The target is a bacterial plasmid stabilization protein. The site considered here is mostly helical, mixing acidic and hydrophobic side chains, and includes a short stretch of strand. The binder is a nanobody, numbered sequentially along its chain and not by an antibody scheme. All structures and outcomes below are computed predictions, untested by experiment.

Target sequence: MTIFYEERFEFDISEVVEYISEDSRAKGKKFAREIRQAILKIPAFPYKHRQSIYFKDDTIRDLIYKGYVIAYMIDEESESITILGMIKYKEKW

Starting nanobody: QVQLVESGGGLVRTGGSLRLSCAASGSTSSSNIIKWYRQAPGLQREWIATIGRYFPIQYASSVEGRFTGSRENEETVYLYLNNLEPEDTAVYYCEVIIFRTRQSYWGQGTQVTVSS

Folding the sequences together gives this model.
């Protein structure tokens, strides 16, 4: 499966990483690497994570990591996964 | 104020290579997104690559495998055009999207011409 990233995701993760990096640049880089590793595991089991609480669509799933939600969409027809964005848990989309 | 300058275009033969650069000056943000587009005469502008900071560089299927992007630093990115064909003839533009303001800035474009 091919992974695509929406522009919103880049801005969302940039905001979080810059916030963490104000405390420690090394922690910011580690967080970004960990998020990427978690995303790269999605294609092996696309439906492993819960159905999104934000979108009411079974093809959209929520990967939760360290209090953040990464929403992604599964497109079986195109054999692709699209990373939609990243928000803090229980914040409004 | 943000200014964007593309460079590196030119005339090459089929199978040739070029390196385009996009330099954004006047920006203080380290998390800007830089995108590459091209526009052939009479056609709509076509997205070809997105260079972010934290996710892999994304390419349009029409150029994947032939074009390679890289980020030199916070203000400068390159686009390497390999195995060029006449249909790659276009004006190539970069767009910078400023992280903090979400404002877009465009360069004037650089002409790439691929002859038979």
């Amino acid at each position: 499966m091919t992974i695509f990233y929406e522009e919103r995701f880049e801005f969302d993760i940039s905001e979080v990483v810059e916030y963490i990096s104000e405390d420690s640049r090394a922690k910011g880089k580690k967080f970004a690497r960990e998020i990427r590793q978690a995303i790269l595991k999605i294609p092996a089991f696309p439906y492993k994570h819960r159905q999104s609480i934000y979108f009411k669509d079974d093809t959209i799933r929520d990967l939760i990591y360290k209090g953040y939600v990464i929403a992604y969409m599964i497109d079986e027809e195109s054999e692709s996964i699209t990373i939609l964005g990243m928000i803090k848990y229980k914040e409004k989309w | 104020q943000v200014q964007l300058v593309e460079s590196g275009g030119g005339l090459v033969r089929t199978g040739g290579s070029l390196r385009l650069s996009c330099a954004a000056s006047g920006s203080t943000s380290s998390s800007n997104i830089i995108k590459w587009y091209r526009q052939a005469p009479g056609l709509q502008r076509e997205w070809i690559a997105t260079i972010g900071r934290y996710f892999p560089i994304q390419y349009a299927s029409s150029v994947e495998g032939r074009f390679t992007g890289s980020r030199e630093n916070e203000e400068t990115v390159y686009l390497y055009l390999n195995n060029l064909e006449p249909e790659d003839t276009a004006v190539y533009y970069c767009e910078v999207i400023i992280f903090r303001t979400r404002q877009s800035y465009w360069g004037q474009g650089t002409q790439v011409t691929v002859s038979s």

In the starting model, CDR1 places Ser31 by target Glu18, Ile33 against Glu10 and Phe11, and Lys35 in a salt bridge with Glu7. In CDR2, Tyr54 covers target Ile13, Ser14, Val17 and Ala32, while Phe55, Pro56 and Gln58 gather around the strand's Tyr5. In CDR3, Ile97, Phe99 and Arg102 meet target Phe11. Each candidate is made from, and compared with, the best design so far, called the baseline. Mutations come in pairs, so explanations for individual residues are inferences.

The first candidate, S31Q with G52N, is predicted to weaken binding. Gln31 keeps the hydrogen bond to target Glu18, and Asn52 bonds to Ser14 where glycine only grazed Glu10. However, the binder loses the Lys35 salt bridge, the Gln58 bond to the Tyr5 backbone and the Tyr54 contact with Ala32, suggesting that the added bulk shifts the interface.

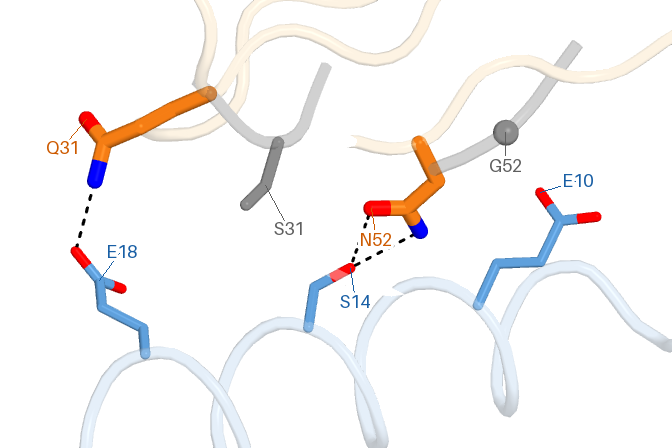
S31Q and G52N, with old side chains in gray, new ones in orange, and target Glu10, Ser14 and Glu18 in blue. Dashes in these pictures mark polar contacts in a single prediction; the description keeps to bonds found in a majority of the models.

With R53M and Y54T, computed binding goes down sharply, and the nanobody can no longer be placed reliably. Methionine removes a positive charge near target Arg25, which should be favorable. The likelier cost is threonine, too small to replace the ring lying across target Ile13, Val17 and Ala32.

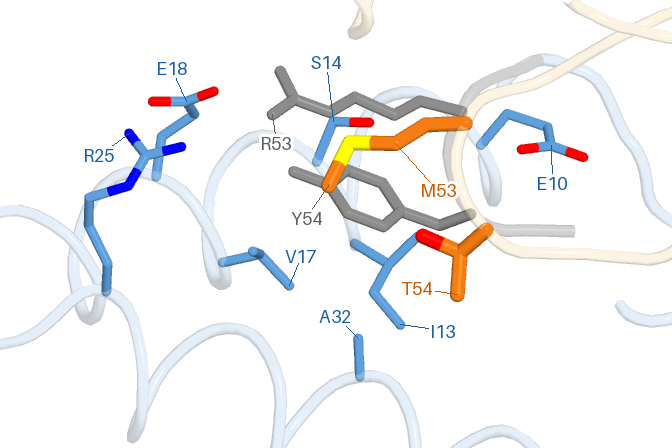
Y54T and R53M with target Ile13, Val17, Arg25 and Ala32.

R53E with Q58L also comes out far behind in the prediction, leaving no dependable geometry to inspect. Glutamate could in principle attract target Arg25, but leucine cannot reproduce the glutamine side chain's hydrogen bond to the backbone of target Tyr5.

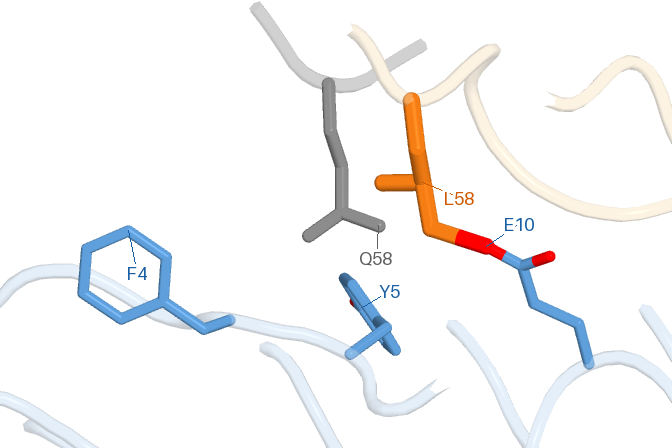
Q58L beside target Phe4, Tyr5 and Glu10.

The pairing of R53A and I98L is predicted to strengthen binding. Ala53 lightly touches target Glu10 and Ser14, and Leu98 grazes Phe11, where isoleucine made no consistent contact. Binder Phe55 gains target Ile35, and Arg102 gains a salt bridge to Glu15. Relief of the repulsion from target Arg25 is a plausible cause, perhaps masked earlier by the accompanying mutations at 54 and 58. Both mutations enter the baseline.

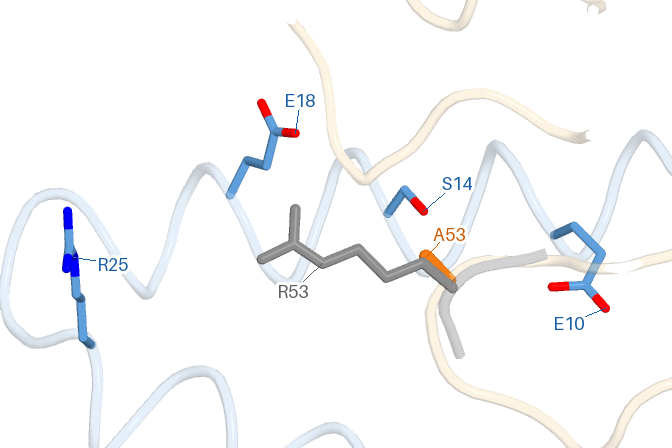
R53A with target Glu10, Ser14, Glu18 and Arg25.

G52P with L98F is predicted to destabilize the complex greatly. Proline rests more fully on target Glu10 than glycine did, while Phe98 loses the light contact with Phe11. Binder Ser31 and Tyr54 add interactions with Glu18, and Ile33 leaves Glu7. These contacts do not explain so large a loss; proline may strain CDR2.

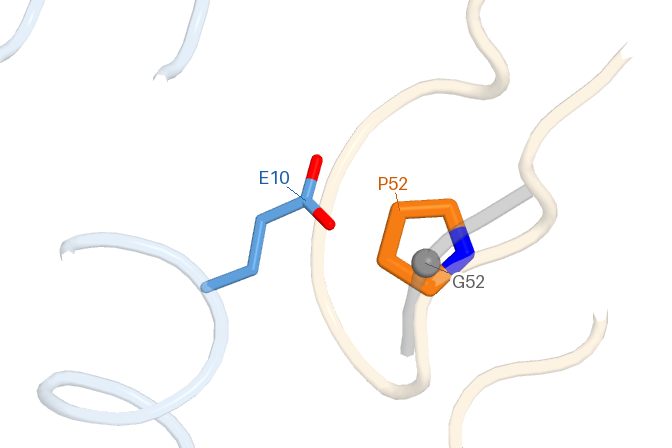
G52P next to target Glu10.

A candidate carrying S31I and Q58D is predicted to bind far more weakly, and its placement is uncertain. Isoleucine lacks the hydroxyl that bonded to target Glu18. Aspartate is shorter than glutamine, may not reach the target's Tyr5 backbone, and brings negative charge toward an acidic surface.

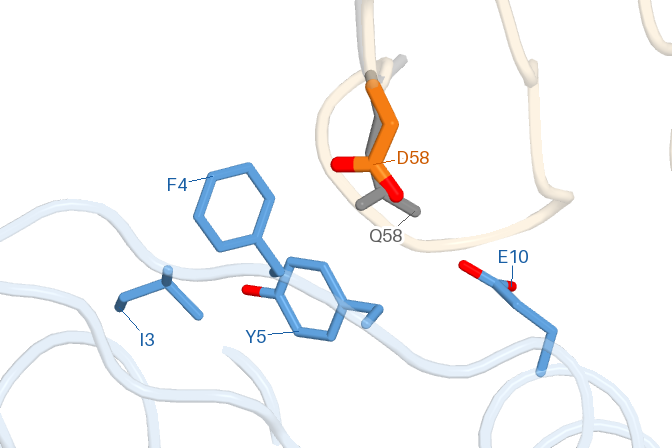
Q58D with target Ile3, Phe4, Tyr5 and Glu10.

Combining I33R with R102Y is predicted to be very harmful, and no convincing complex emerges. Although Ile33 lies against target Glu7 and Glu10, it also meets Phe11, so a long, charged arginine may fit poorly. Tyrosine at 102 cannot keep the salt bridge to target Glu15.

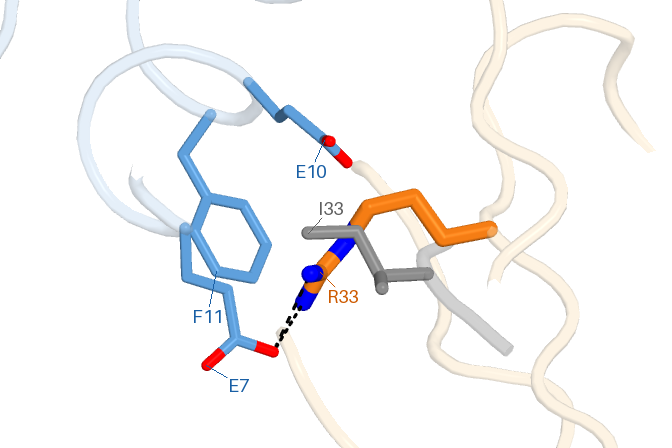
I33R among target Glu7, Glu10 and Phe11.

G52R and Q58F together are predicted to weaken binding severely, with the nanobody's position left unresolved. Arginine puts a long side chain where glycine sat close to target Glu10, and crowding may outweigh any attraction. Phenylalanine might stack on target Tyr5 but, like leucine, has no amide to bond with its backbone.

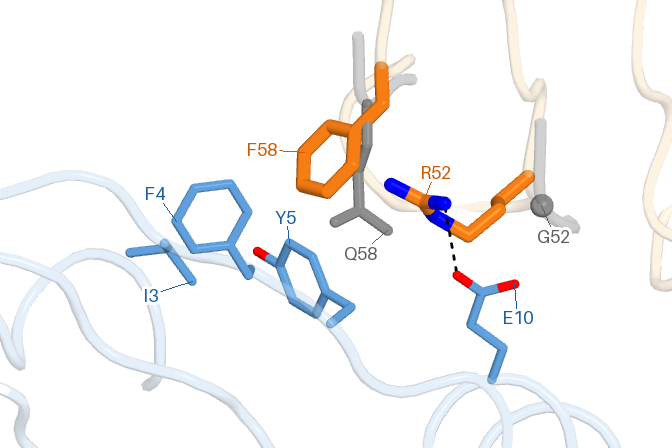
Q58F and G52R with target Ile3, Phe4, Tyr5 and Glu10.

With I33L and F99Y, computed binding goes up. Leucine retains target Glu7, Glu10 and Phe11 with a differently branched side chain. Tyr99 gives up Phe11 but stays against Ser14, Glu15 and Glu18, a polar patch that may suit its hydroxyl. Binder Ser31 adds a backbone hydrogen bond to Ser14 and contact with Glu18, while Tyr54 trades Ser14 for Ile13. The pair is carried forward.

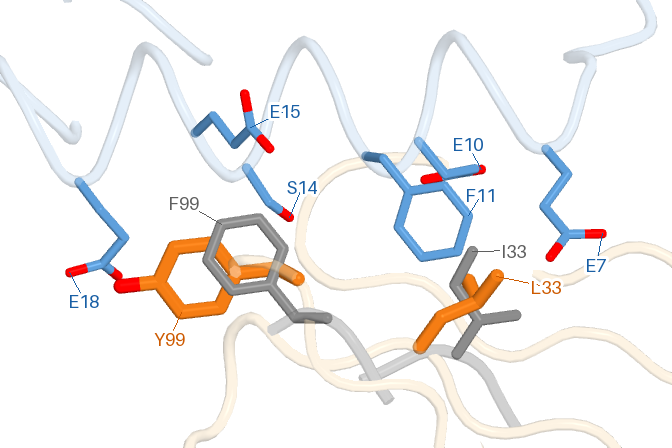
F99Y and I33L with target Glu7, Glu10, Phe11, Ser14, Glu15 and Glu18.

L33Y with R100I comes out far behind in the prediction and yields no trustworthy arrangement. The space that Leu33 fills among target Glu7, Glu10 and Phe11 may be too tight for tyrosine. Binder Arg100 only brushed target Glu15, though its charge could still matter near this acidic helix.

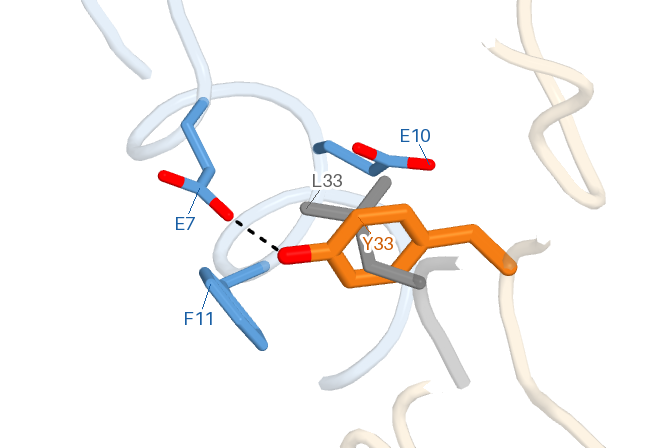
L33Y beside target Glu7, Glu10 and Phe11.

When L33Y is paired with I97Y, computed binding again falls steeply, and the docking remains uncertain. Both original side chains lie against target Phe11, so two larger rings may compete for room there. The shared mutation casts suspicion on Tyr33, although neither candidate isolates it.

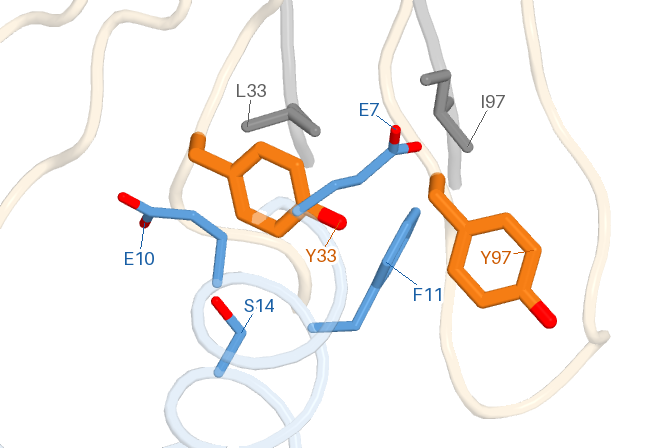
L33Y and I97Y with target Glu7, Glu10, Phe11 and Ser14.

The combination of L33I and R102I is predicted to be very harmful. Ile33 keeps target Glu10 and Phe11 but loses Glu7, Ile102 stays on Phe11 without the salt bridge to Glu15, and binder Tyr54 leaves Ile13. Since earlier baselines tolerate isoleucine at 33, losing the arginine is the likelier main cost, though the reversion may contribute.

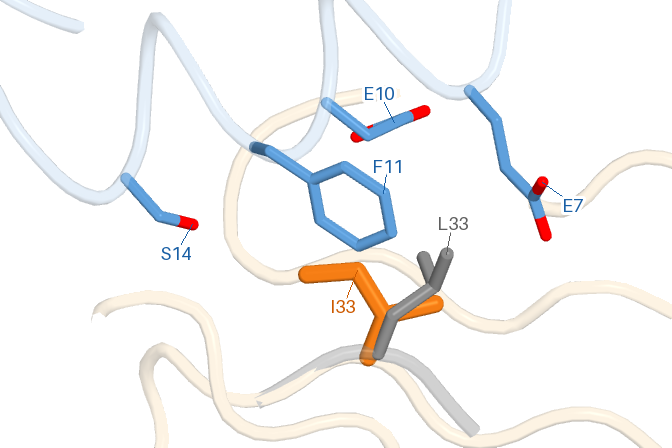
L33I with target Glu7, Glu10, Phe11 and Ser14.

Y54H with R102V is predicted to destabilize the complex severely, and no binding mode can be assigned with confidence. Tyr54 covered target Ile13, Val17 and Ala32 and bonded to Glu18; histidine is smaller and less suited to that hydrophobic patch. Valine again removes the charge that paired with target Glu15.

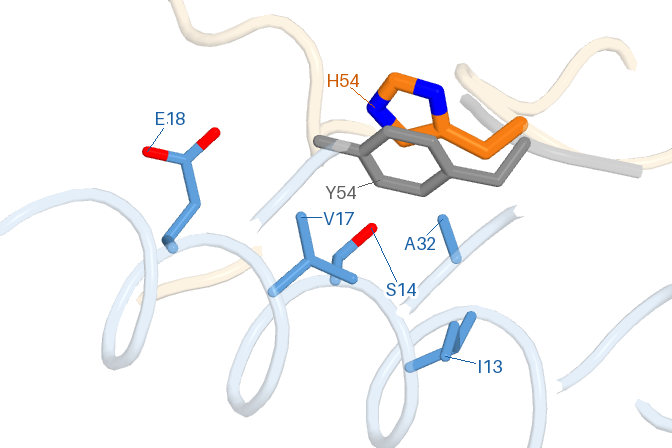
Y54H, laid onto the baseline's pose, with target Ile13, Val17, Glu18 and Ala32.

With G52E and F55W, computed binding drops a long way, and the modelled placement is unreliable. Glutamate brings both bulk and like charge next to target Glu10. Binder Phe55 occupied a pocket lined by target Tyr5, Phe9, Ile13, Ile35, Arg36 and Ile39, which tryptophan may overfill.

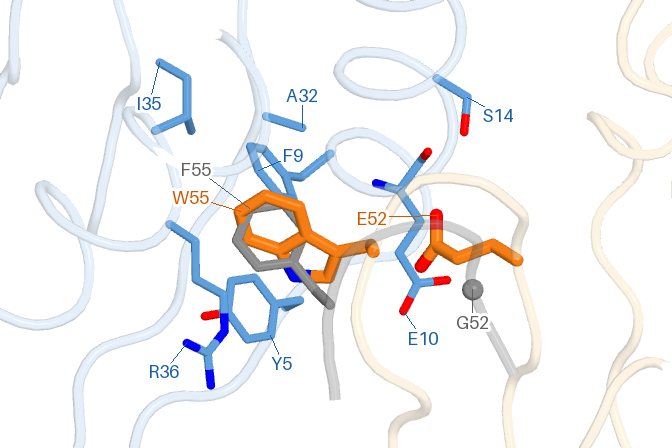
F55W and G52E with target Tyr5, Phe9, Glu10, Ile35 and Arg36.

Y99H together with R100H is predicted to weaken binding greatly. His99 keeps target Ser14 and Glu15 but exchanges Glu18 for Phe11, and His100 skims Glu18 instead of Glu15. Binder Ser31 loses its backbone bond to Ser14 and its packing against Glu18, and Tyr54 slips from Ile13 to Ser14. The smaller ring and reduced positive charge may loosen the fit along the helix.

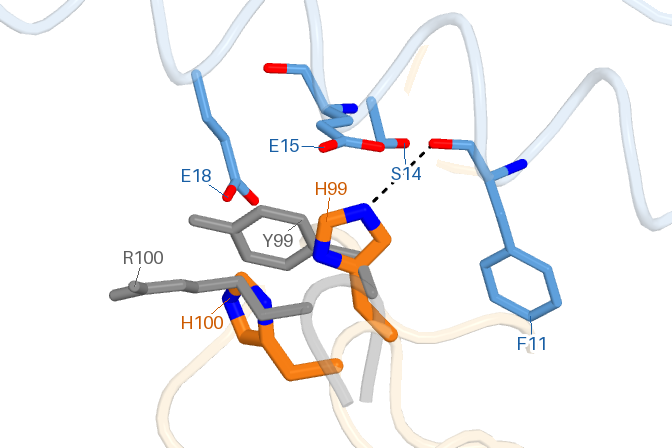
Y99H and R100H with target Phe11, Ser14, Glu15 and Glu18.

A candidate carrying S31A and F55M comes out ahead in the prediction. Ala31 loses the hydrogen bond to target Glu18 but still rests against it and keeps the backbone bond to Ser14, so the hydroxyl appears dispensable. Met55 retains target Tyr5, Phe9 and Arg36, adds Glu10 and gives up the pocket's isoleucines. Binder Lys35 gains packing against Glu7, and Tyr54 against Ser14, suggesting that flexible methionine lets the loops settle. Both mutations join the baseline.

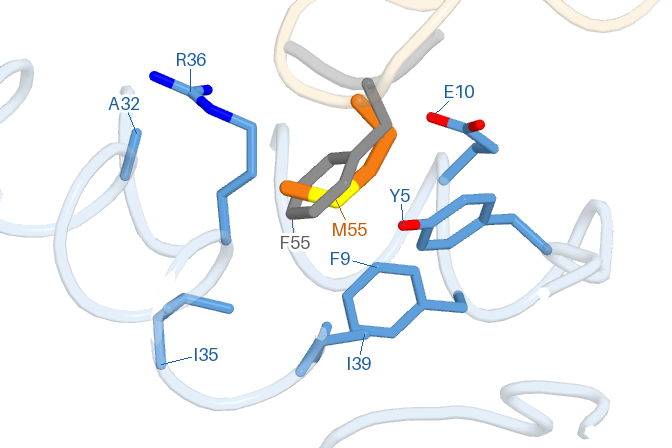
F55M with target Tyr5, Phe9, Glu10, Ile35, Arg36 and Ile39.

L33R with G52K is predicted to be highly harmful, leaving the nanobody without a well-defined position. Leu33 met target Glu7, Glu10 and Phe11, and Gly52 lay near Glu10. Positive charges complement those glutamates, but there is probably too little room for such long side chains.

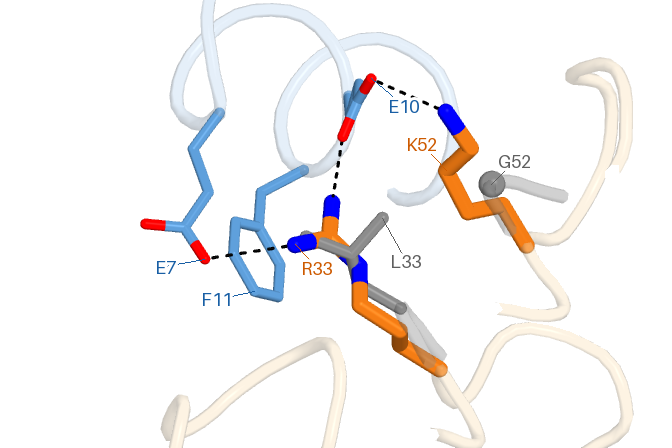
L33R and G52K with target Glu7, Glu10 and Phe11.

With L98Y and R102K, computed binding goes down steeply. Tyr98 loses leucine's light contact with target Phe11, as phenylalanine did, while Lys102 stays against that ring. Binder Leu33 leaves Phe11 as Tyr99 reaches it, and Ala31 parts from Ser14 and Glu18. An aromatic residue at 98 may reshape CDR3, though lysine may also be an imperfect substitute for arginine.

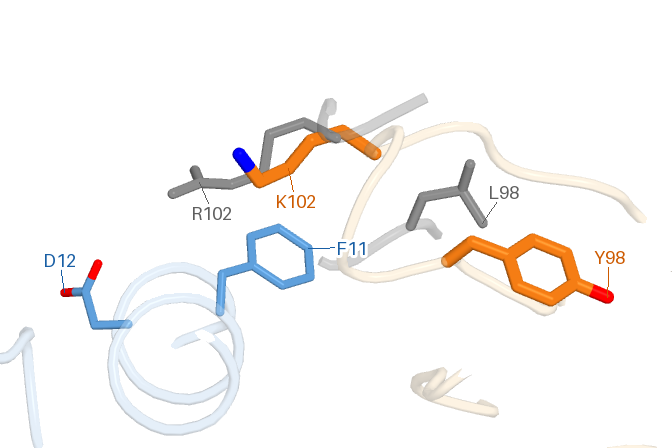
R102K and L98Y with target Phe11 and Asp12.

G52Y with Y54F comes out far behind in the prediction. Tyr52 now lies against target Tyr5 and Glu10, but binder Met55 loses Glu10, and the Gln58 hydrogen bond moves from the backbone of Tyr5 to that of Ile3. Phe54 keeps the ring's packing yet loses the hydrogen bonds to target Glu18 and Arg36. Either displacement of CDR2 or the missing hydroxyl could be responsible.

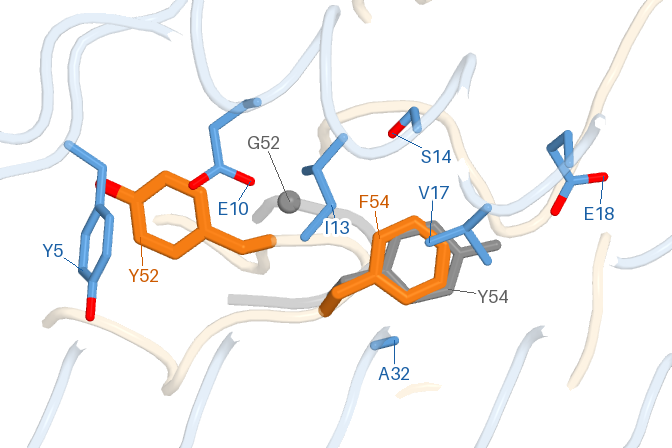
Y54F and G52Y with target Tyr5, Glu10, Ile13, Val17, Glu18 and Ala32.

The best design overall carries S31A, I33L, R53A, F55M, I98L and F99Y. It is predicted to bind far better than the starting nanobody, with a confidently modelled interface.

Final nanobody: QVQLVESGGGLVRTGGSLRLSCAASGSTSSANLIKWYRQAPGLQREWIATIGAYMPIQYASSVEGRFTGSRENEETVYLYLNNLEPEDTAVYYCEVILYRTRQSYWGQGTQVTVSS

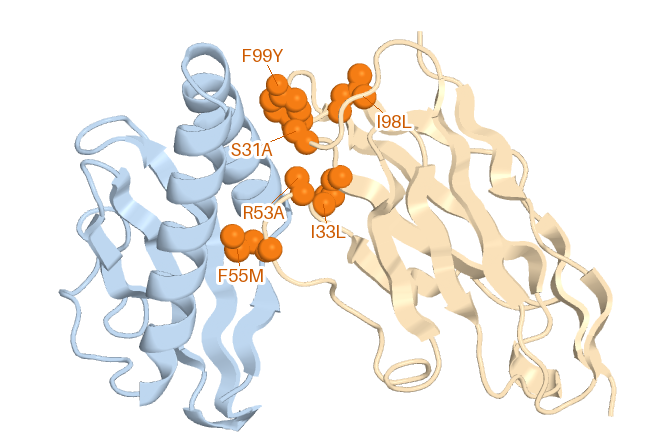
The final complex, with the target in pale blue, the binder in pale orange and the mutated side chains as orange spheres.

The predictions favor a binder that surrounds target Phe11 with Leu33, Ile97 and Arg102, while Lys35 pairs with target Glu7. Every candidate replacing Arg102 falls far behind, although its salt bridge to Glu15 is absent from the final model. Along the target helix, they favor a small residue at 31 and tyrosine at 99, both against Ser14 and Glu18. In CDR2, they favor tyrosine at 54 to cover target Ile13, Val17 and Ala32 while bonding to Glu18, a moderately sized hydrophobic side chain such as methionine at 55, and Pro56 and Gln58 against target Tyr5, the glutamine bonding to its backbone.

The predictions also favor keeping glycine at 52 and a small, neutral residue at 53 near target Arg25. They disfavor arginine or tyrosine at 33 and aromatic rings at 98, with the caution that each was tried alongside another mutation. Despite the site's acidity, a close fit appears to count for more than added positive charge.